# Fitting a minibinder to a greasy patch with a charged rim

How does a small protein cover exposed hydrocarbon without stranding the charges around it? This site on Bacillus CDP-glycerol--glycerophosphate glycerophosphotransferase presents phenylalanine, leucine, valine and methionine on helices bordered by lysine and arginine. Burying the first group is generally favorable, while the second needs water or a polar partner.

Target sequence: MKKVLFNTYNEGNITALINYYNQYLKNEYDNKLKIEYVNHYKYKDSKVIKFVKRLFDMFGGYDLIVSDYPTKLYATSKKGIFVSHGYGTKKTPGYDELDNKKTMNFYRSMRKNVDYIVTLSQRDEEYYMRHETLEIHRLPEYIPLGLPRNDMLFNNNQIEQNTRIFKKELGIGSDEKIILYAPTWRGYDLKNEFTFSREDFNRLNDFLKGMNCKFLYRGHYLEGIITKELIQGLSNVQIVGFEEEPNTQKILCATDLLITDYSSIYIDFLAIGKAIAFIPFDSEKYDRHRGLAIDFQNDIETPGPKLNNMEELMEYIKDVLKGQDDYEQIRKQSQKLYYHYYDGESCKRFWDLILKELNL

Starting minibinder, 73 residues: SELTEEDKAEFRAMAAWFLGRYDAIVKFLRDNSDDEELIAAAEESPTAFLKKFFEDEDDEDFQEQLEEFLPFL

Co-folded model of the target and the binder:
């Protein structure tokens, strides 16, 4: 009996792999595999119980651990596979991380005991922690299997079902369009470099009513750019945080226009092929401070308009909803740039690797 | 800060389980790790091993529980 631990901090890639097993592999492999799942984010136990459970998991004697975050669990497993939740847009380690001993030890730990790092494409290998720490005994293999979380974005039936459920749960009409704003967190102080006023949101809300659409904000878990106070009382502007929907890909299913900055979320959204726009107001500062793997002057790398104010935002929303899409062909080139495999088969390839490494 | 009798029972059970697996843990490290300092700590004692293994752990609650657990080994 082979033992596999699926270790997660969120509900993306690991959840997709478990769902694939249960749907397609369980009947054949349940007599050969024991699958265990740990989500550290959801522990409710006392400090003592949390500690005891962590030691038990750590020294449980796993043949393989699959994780979406760096963990010392790899050090006590026969094999390890890592799949990150964000590839392709930012230097990792960032320039701002190179002098931080704790952060660099974190990256070294991730690479020390991992056999495979699953990526979206060959391009991802160039910008990730490839050579941050050289293990004399072994180096992880970067393998572009694709991201399991994105398989649902290639499945029209799943997109339709997820959209219907999401809209119903959030009180959004079945024929209302969704504009999603999902910016990245900065590792430096923001000094009102780009802000929308309450008056701007009043105007946006009235505009959205006339266009039969909702504007959803998905901010960083720390402090978001858009607060509840800023949008209080508005019917067509909502915050959708982790509590409302922990699975970002389900939000993307329902999204008709994505607006972002340096987040890899737009690379995921290329699977759906709908419109993307950017608000990269501090791109030169961010590149100097953290380091970018993307160029906002290259439309293939950033396939959408770069918006500077609320007026440009509203005008672009209007154009997209009328079916005007000057970036459709450019996005097809972007899909080829970022996706080694542009299909919904990432879970299958990932499980093929898992079964091969377990000699099954 | 004071361990309840229930907490002590949890630590005693974990210590017994961990010590029962300890030879297998040391063998795994010898066969699969190139971390000579960690292997040396593991060959010294279970206490030395856990201290070395978790020396860079940044969860303060975990580190406090580790310190309270070690005497049960």

Every structure and binding change here is computed, not measured. Each variant is built on the best design so far, called the reference, and compared with it. Target residues are always identified as such; all others are the binder's.

## E10Q+F49L

True or false: E10Q+F49L would cost the binder some of its binding? False; it gains predicted binding and becomes the reference. In helix 1, E10 rests on target I49, whereas Q10 only grazes target V48 and V52. In helix 3, L49 keeps the old ring's contact with target F59. Elsewhere, F28 reaches target G61 and N32 reaches target K78, while F53 leaves target F59. The smaller leucine may let the helices settle differently, but neither mutation is tested alone.

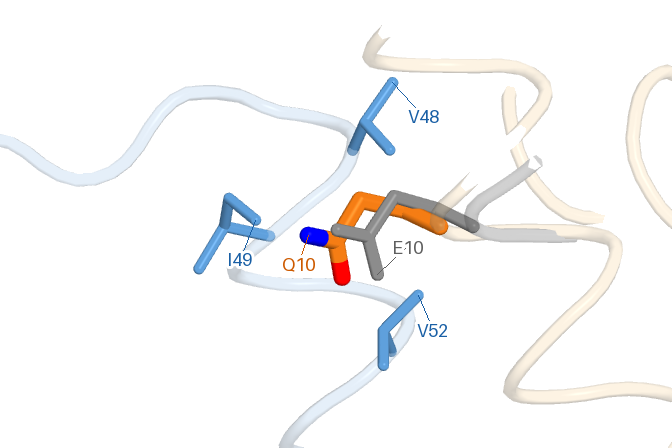
E10Q beside target V48, I49 and V52, with the old side chain gray, the new one orange and target residues blue. Here and below, any dashes link polar atoms that lie close in one sampled model; the text counts only contacts that most of the models share.

## M14A+F53N

If we make M14A+F53N, do we lose affinity? No, predicted affinity is about the same, and the reference stays. M14 spans target V52, L55 and F56, while alanine keeps only the valine. N53 trades target M58, K72, A75 and T76 for target F59. W17 and F18 pick up target L55, which may compensate.

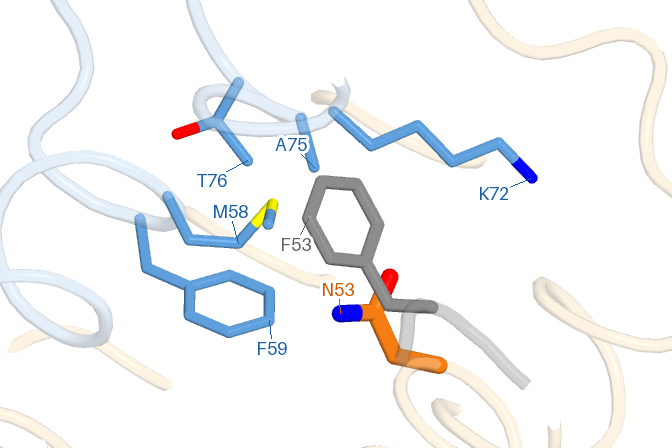
F53N with target M58, F59, K72, A75 and T76.

## I25V+L49Y

Does binding rise after I25V+L49Y? No, predicted binding falls sharply. Both positions still touch target F59, and Y49 adds target M58, while L50 shifts from that phenylalanine to the methionine. A shorter side chain at 25 and a bulkier, more polar one at 49 may spoil the fit around the target's ring.

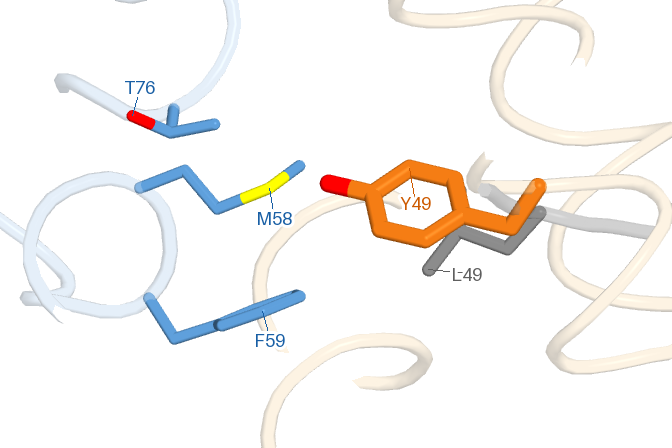
L49Y with target M58, F59 and T76.

## D34S+L50A+F54Y

True or false: D34S+L50A+F54Y would weaken binding? True, the predicted loss is large. Loop residue 34 gives up its salt bridge to target R138, and A50 no longer reaches target F59. Y54 keeps target L55 and M58 and adds a hydrogen bond to the backbone of target R54. The lost charge pair and hydrophobic cover plausibly outweigh that addition.

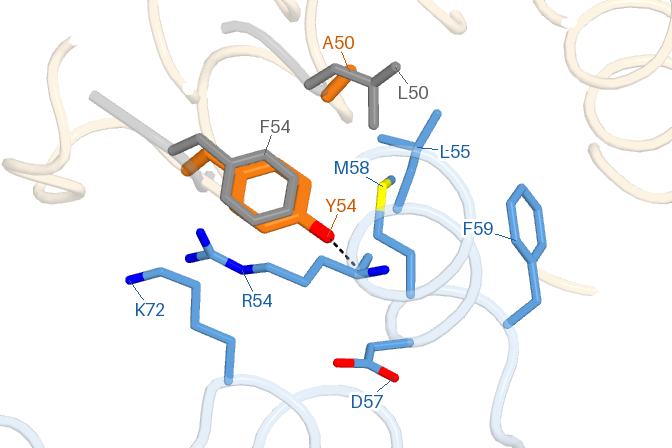
F54Y and L50A with target R54, L55, M58, F59 and K72.

## F18W+D61Y

Do we lose affinity with F18W+D61Y? Yes, computed affinity falls steeply. F18 in helix 1 lies against target F59, but tryptophan merely brushes target L55 and M58. In helix 4, Y61 still touches target K47 but cannot form aspartate's salt bridge. Either change could be responsible.

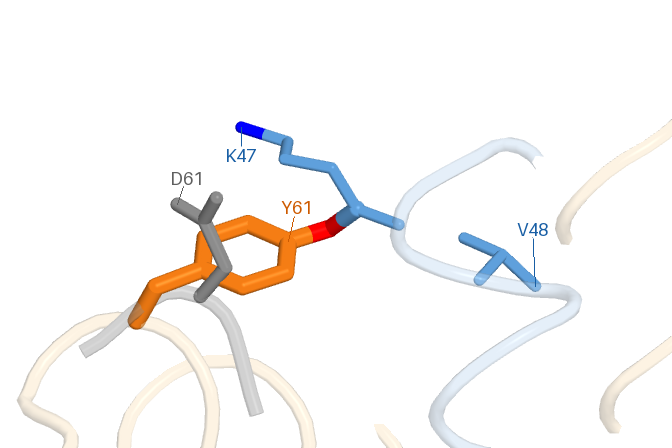
D61Y with target K47 and V48.

## D7V+L50W+D61E

Can we expect binding to rise after D7V+L50W+D61E? No, predicted binding is far weaker. In the reference, these positions meet target V48, F59 and K47, respectively. The variant cannot be placed reliably on the target, so crowding by tryptophan is only a guess.

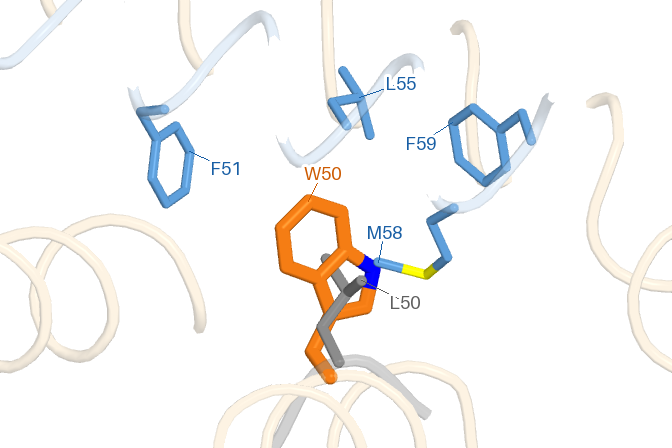
L50W with target F51, L55, M58 and F59.

## F18M+L29S+E57Y

True or false: F18M+L29S+E57Y would cost binding? True, much of the modelled binding is lost. M18 preserves the contact with target F59, but S29 loses leucine's light touch on target A75 and T76. In the loop, Y57 replaces a salt bridge to target R54 with a hydrogen bond. Weaker electrostatics may contribute, as may serine's poor support of a helix.

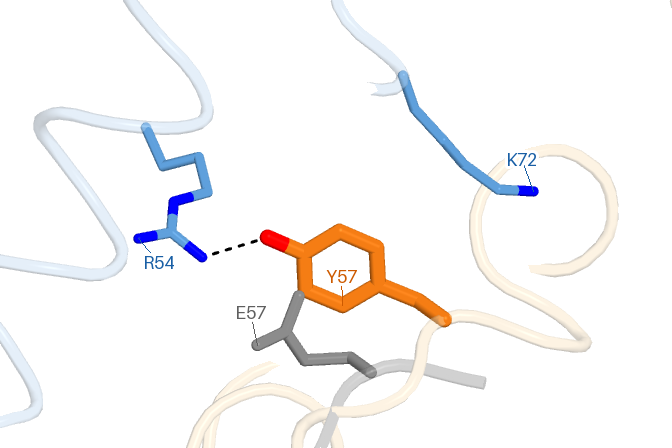
E57Y with target R54 and K72.

## F54Y+D56P

If we make F54Y+D56P, does affinity suffer? No, we gain predicted affinity, and this variant becomes the reference. Position 54 leaves target L55 and M58, position 56 loses its salt bridge to target K72, and neither new residue holds a steady contact. The contacts therefore do not explain the gain. Proline restricts the backbone and might help shape the loop between helices 3 and 4.

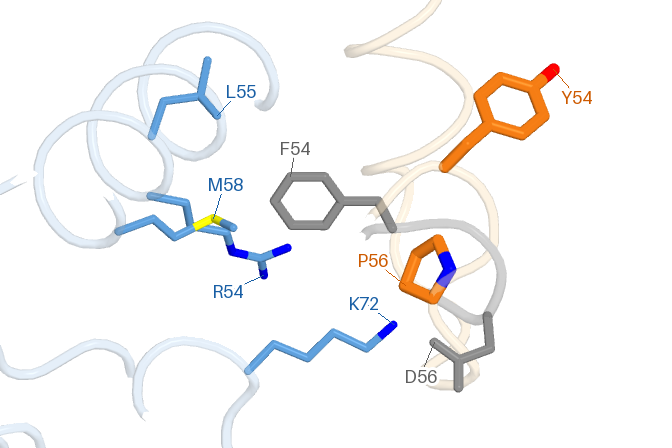
F54Y and D56P with target R54, L55, M58 and K72.

## L3I+F53I+P56Y

Does L3I+F53I+P56Y strengthen binding? No, predicted binding drops a long way. Near the N-terminus, I3 loses a faint contact with target V48. I53 keeps target M58 and adds target F59, while Y56 reaches target Y74. Elsewhere, F11 leaves target V52 and L29 leaves target T76. Those losses, or the removal of proline, may matter more than the new contacts.

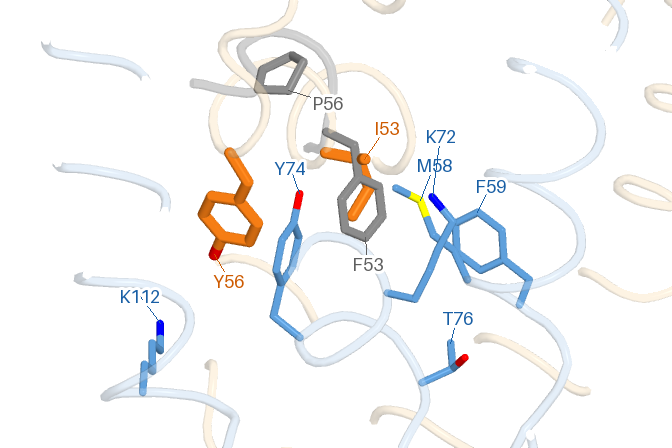
F53I and P56Y with target M58, F59, K72 and Y74.

## F53L+Q65M

True or false: F53L+Q65M would loosen the binder's hold? True, and the predicted loss is large. In the reference, F53 meets target M58, and Q65 in helix 4 lies against target K47 and F51. The variant has no trustworthy bound arrangement, so contacts cannot tell us which mutation matters.

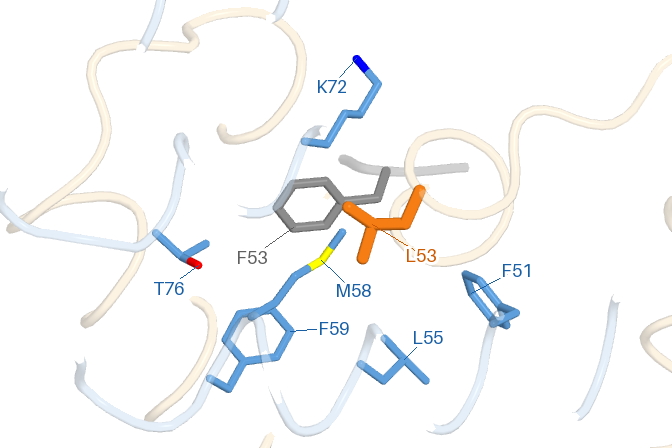
F53L with target L55, M58, F59 and T76.

## R30E+F53Y

Would R30E+F53Y lower affinity? Yes, computed affinity falls greatly. R30 in helix 1 has no stable target partner, F53 touches target M58, and the variant's placement is uncertain. Charge reversal might disturb the binder itself, or the added hydroxyl might be costly to bury.

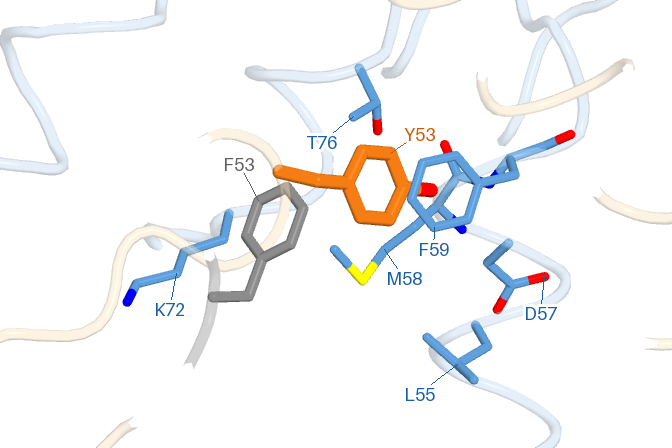
F53Y, with the variant laid onto the earlier design's pose, near target M58, F59, K72 and T76.

## F53L+E57D+Q65S

Does binding rise after F53L+E57D+Q65S? Yes, predicted binding rises, and all three mutations pass into the reference. Where F53 meets only target M58, leucine also reaches target F59 and T76. Position 57 exchanges its salt bridge with target K72 for one with target K101, plus a hydrogen bond to target N105. S65 keeps target F51 and releases target K47.

Closer hydrophobic packing and a well-placed acid could both help. Since F53L fares so differently alongside Q65M, its companions evidently matter.

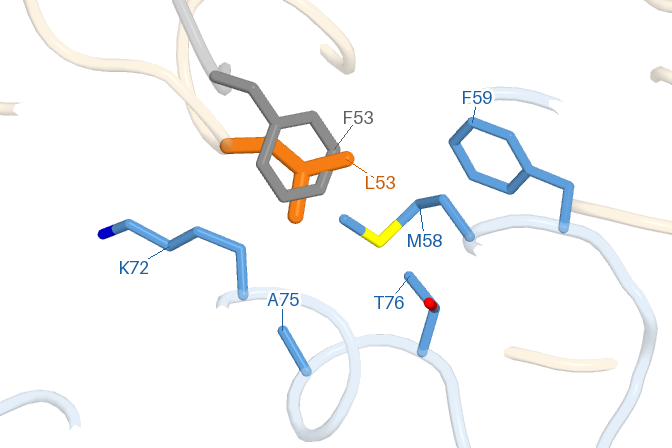
F53L with target M58, F59, K72, A75 and T76.

## P56D+S65M

True or false: P56D+S65M would sacrifice binding? True, predicted binding is much weaker. Neither residue at 56 holds a steady target contact. M65 extends serine's contact with target F51 to target K47 and V48, while D58 loses its salt bridge to target K72. Methionine at 65 again accompanies a large loss, suggesting that its extra reach suits this edge poorly.

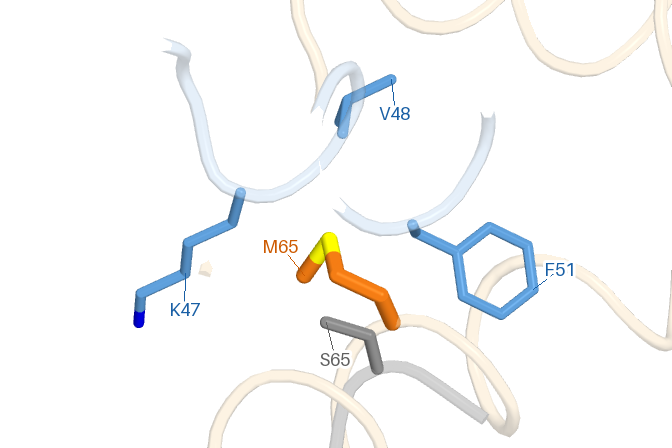
S65M with target K47, V48 and F51.

## D7E+F11L+F18W

If we make D7E+F11L+F18W, do we lose affinity? Yes, modelled affinity drops heavily. Position 7 leaves target V48 and only skims target S46 and I49. L11 keeps target V48 and gains target I49, but loses the ring's contacts with target F51 and V52. W18 retains target F59 and adds target L55 and F56, while W17 loses target F59. Helix 1 appears to shift into a poorer fit.

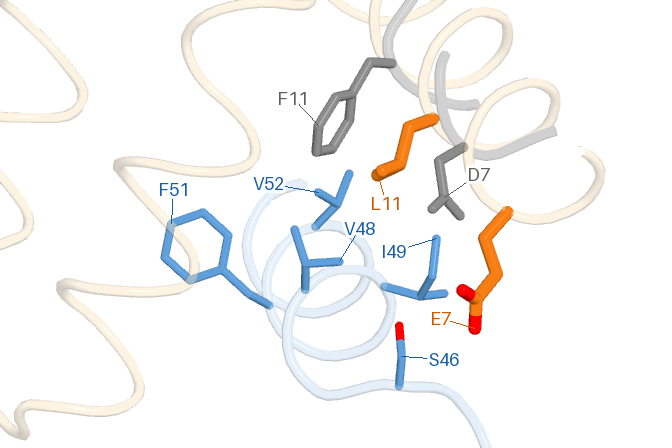
F11L and D7E with target S46, V48, I49, F51 and V52.

## L38V+L50T+F69I

Is binding stronger after L38V+L50T+F69I? No, it is predicted to be far weaker. In the reference, L38 in helix 2 covers target A75, L50 covers target F59, and F69 covers target F51 and L55. No dependable complex emerges for the variant. All three replacements are smaller and branch next to the backbone, which could weaken both helices and packing.

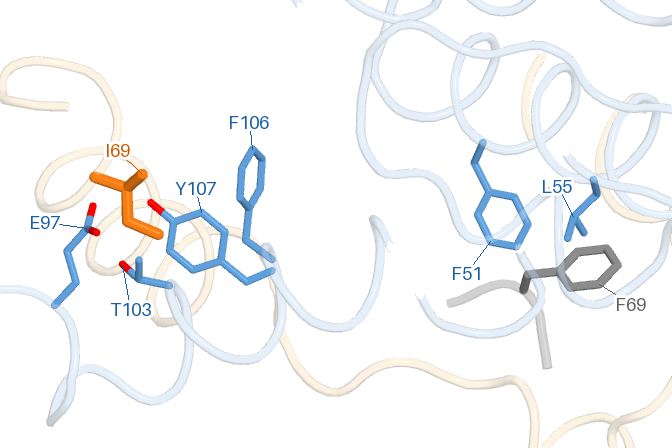
F69I, with the variant laid onto the earlier design's pose, shown with target F51, L55, F106 and Y107.

## P56D+D57E

True or false: P56D+D57E would cost binding? False; predicted binding is roughly retained, and the reference stays. D56 pairs with target K72 as D58 lets go of it, and E57 leaves target K101 and N105 for a salt bridge with target R54. The rim seems to offer alternative charge partners. This tolerance of P56D also points toward S65M as the cause of the earlier loss, without proving it.

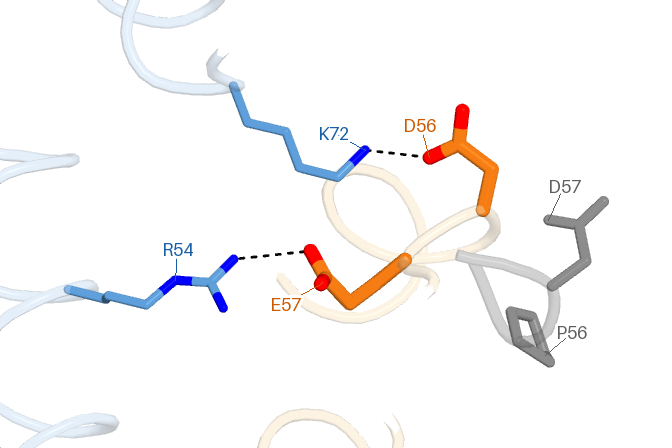
D57E and P56D, with the old binder laid onto the new pose, near target R54 and K72.

## I25Y+D57T

Does binding improve with I25Y+D57T? No, predicted binding falls sharply. Y25 keeps target F59 and adds target T76, but T57 loses the polar links to target K101 and N105 and scarcely reaches target K102. D34 also loses its salt bridge to target R138. Lost charge pairing and crowding at 25 are both plausible causes.

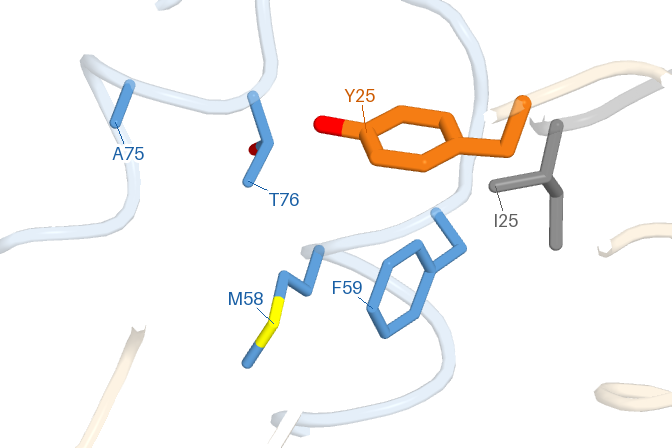
I25Y with target M58, F59, A75 and T76.

## What does this target want from a binder?

The overall best design carries E10Q+F49L+F53L+F54Y+D56P+E57D+Q65S, and its predicted binding is far better than the starting design's.

Final sequence: SELTEEDKAQFRAMAAWFLGRYDAIVKFLRDNSDDEELIAAAEESPTALLKKLYEPDDDEDFQESLEEFLPFL

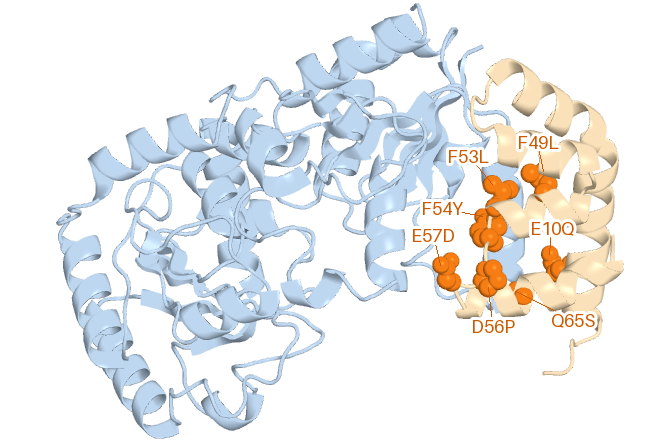
The final complex, with the target pale blue, the binder pale orange and side chains that differ from the start as orange spheres.

The predictions favor closely fitted hydrophobic cover. W17, F18, I25, L49, L50 and L53 surround target F59, while F11, F62, L66 and F69 gather on target F51. Around them, the favored design offers acids to the basic rim: D34 to target R138, D57 to target K101, D58 to target K72, D59 to target R54 and E64 to target K47. It also has tyrosine at 54, proline at 56 and a small polar serine at 65, although another acidic arrangement of the loop does about as well.

The predictions disfavor variants that replace F18, I25 or L50, put methionine at 65, or remove the acids at 34, 57 or 61. Because these mutations all come with companions, each warning is an inference. Overall, the predictions favor side chains sized to the patch and charges paired at its edge, and added contacts alone are a poor guide to computed binding.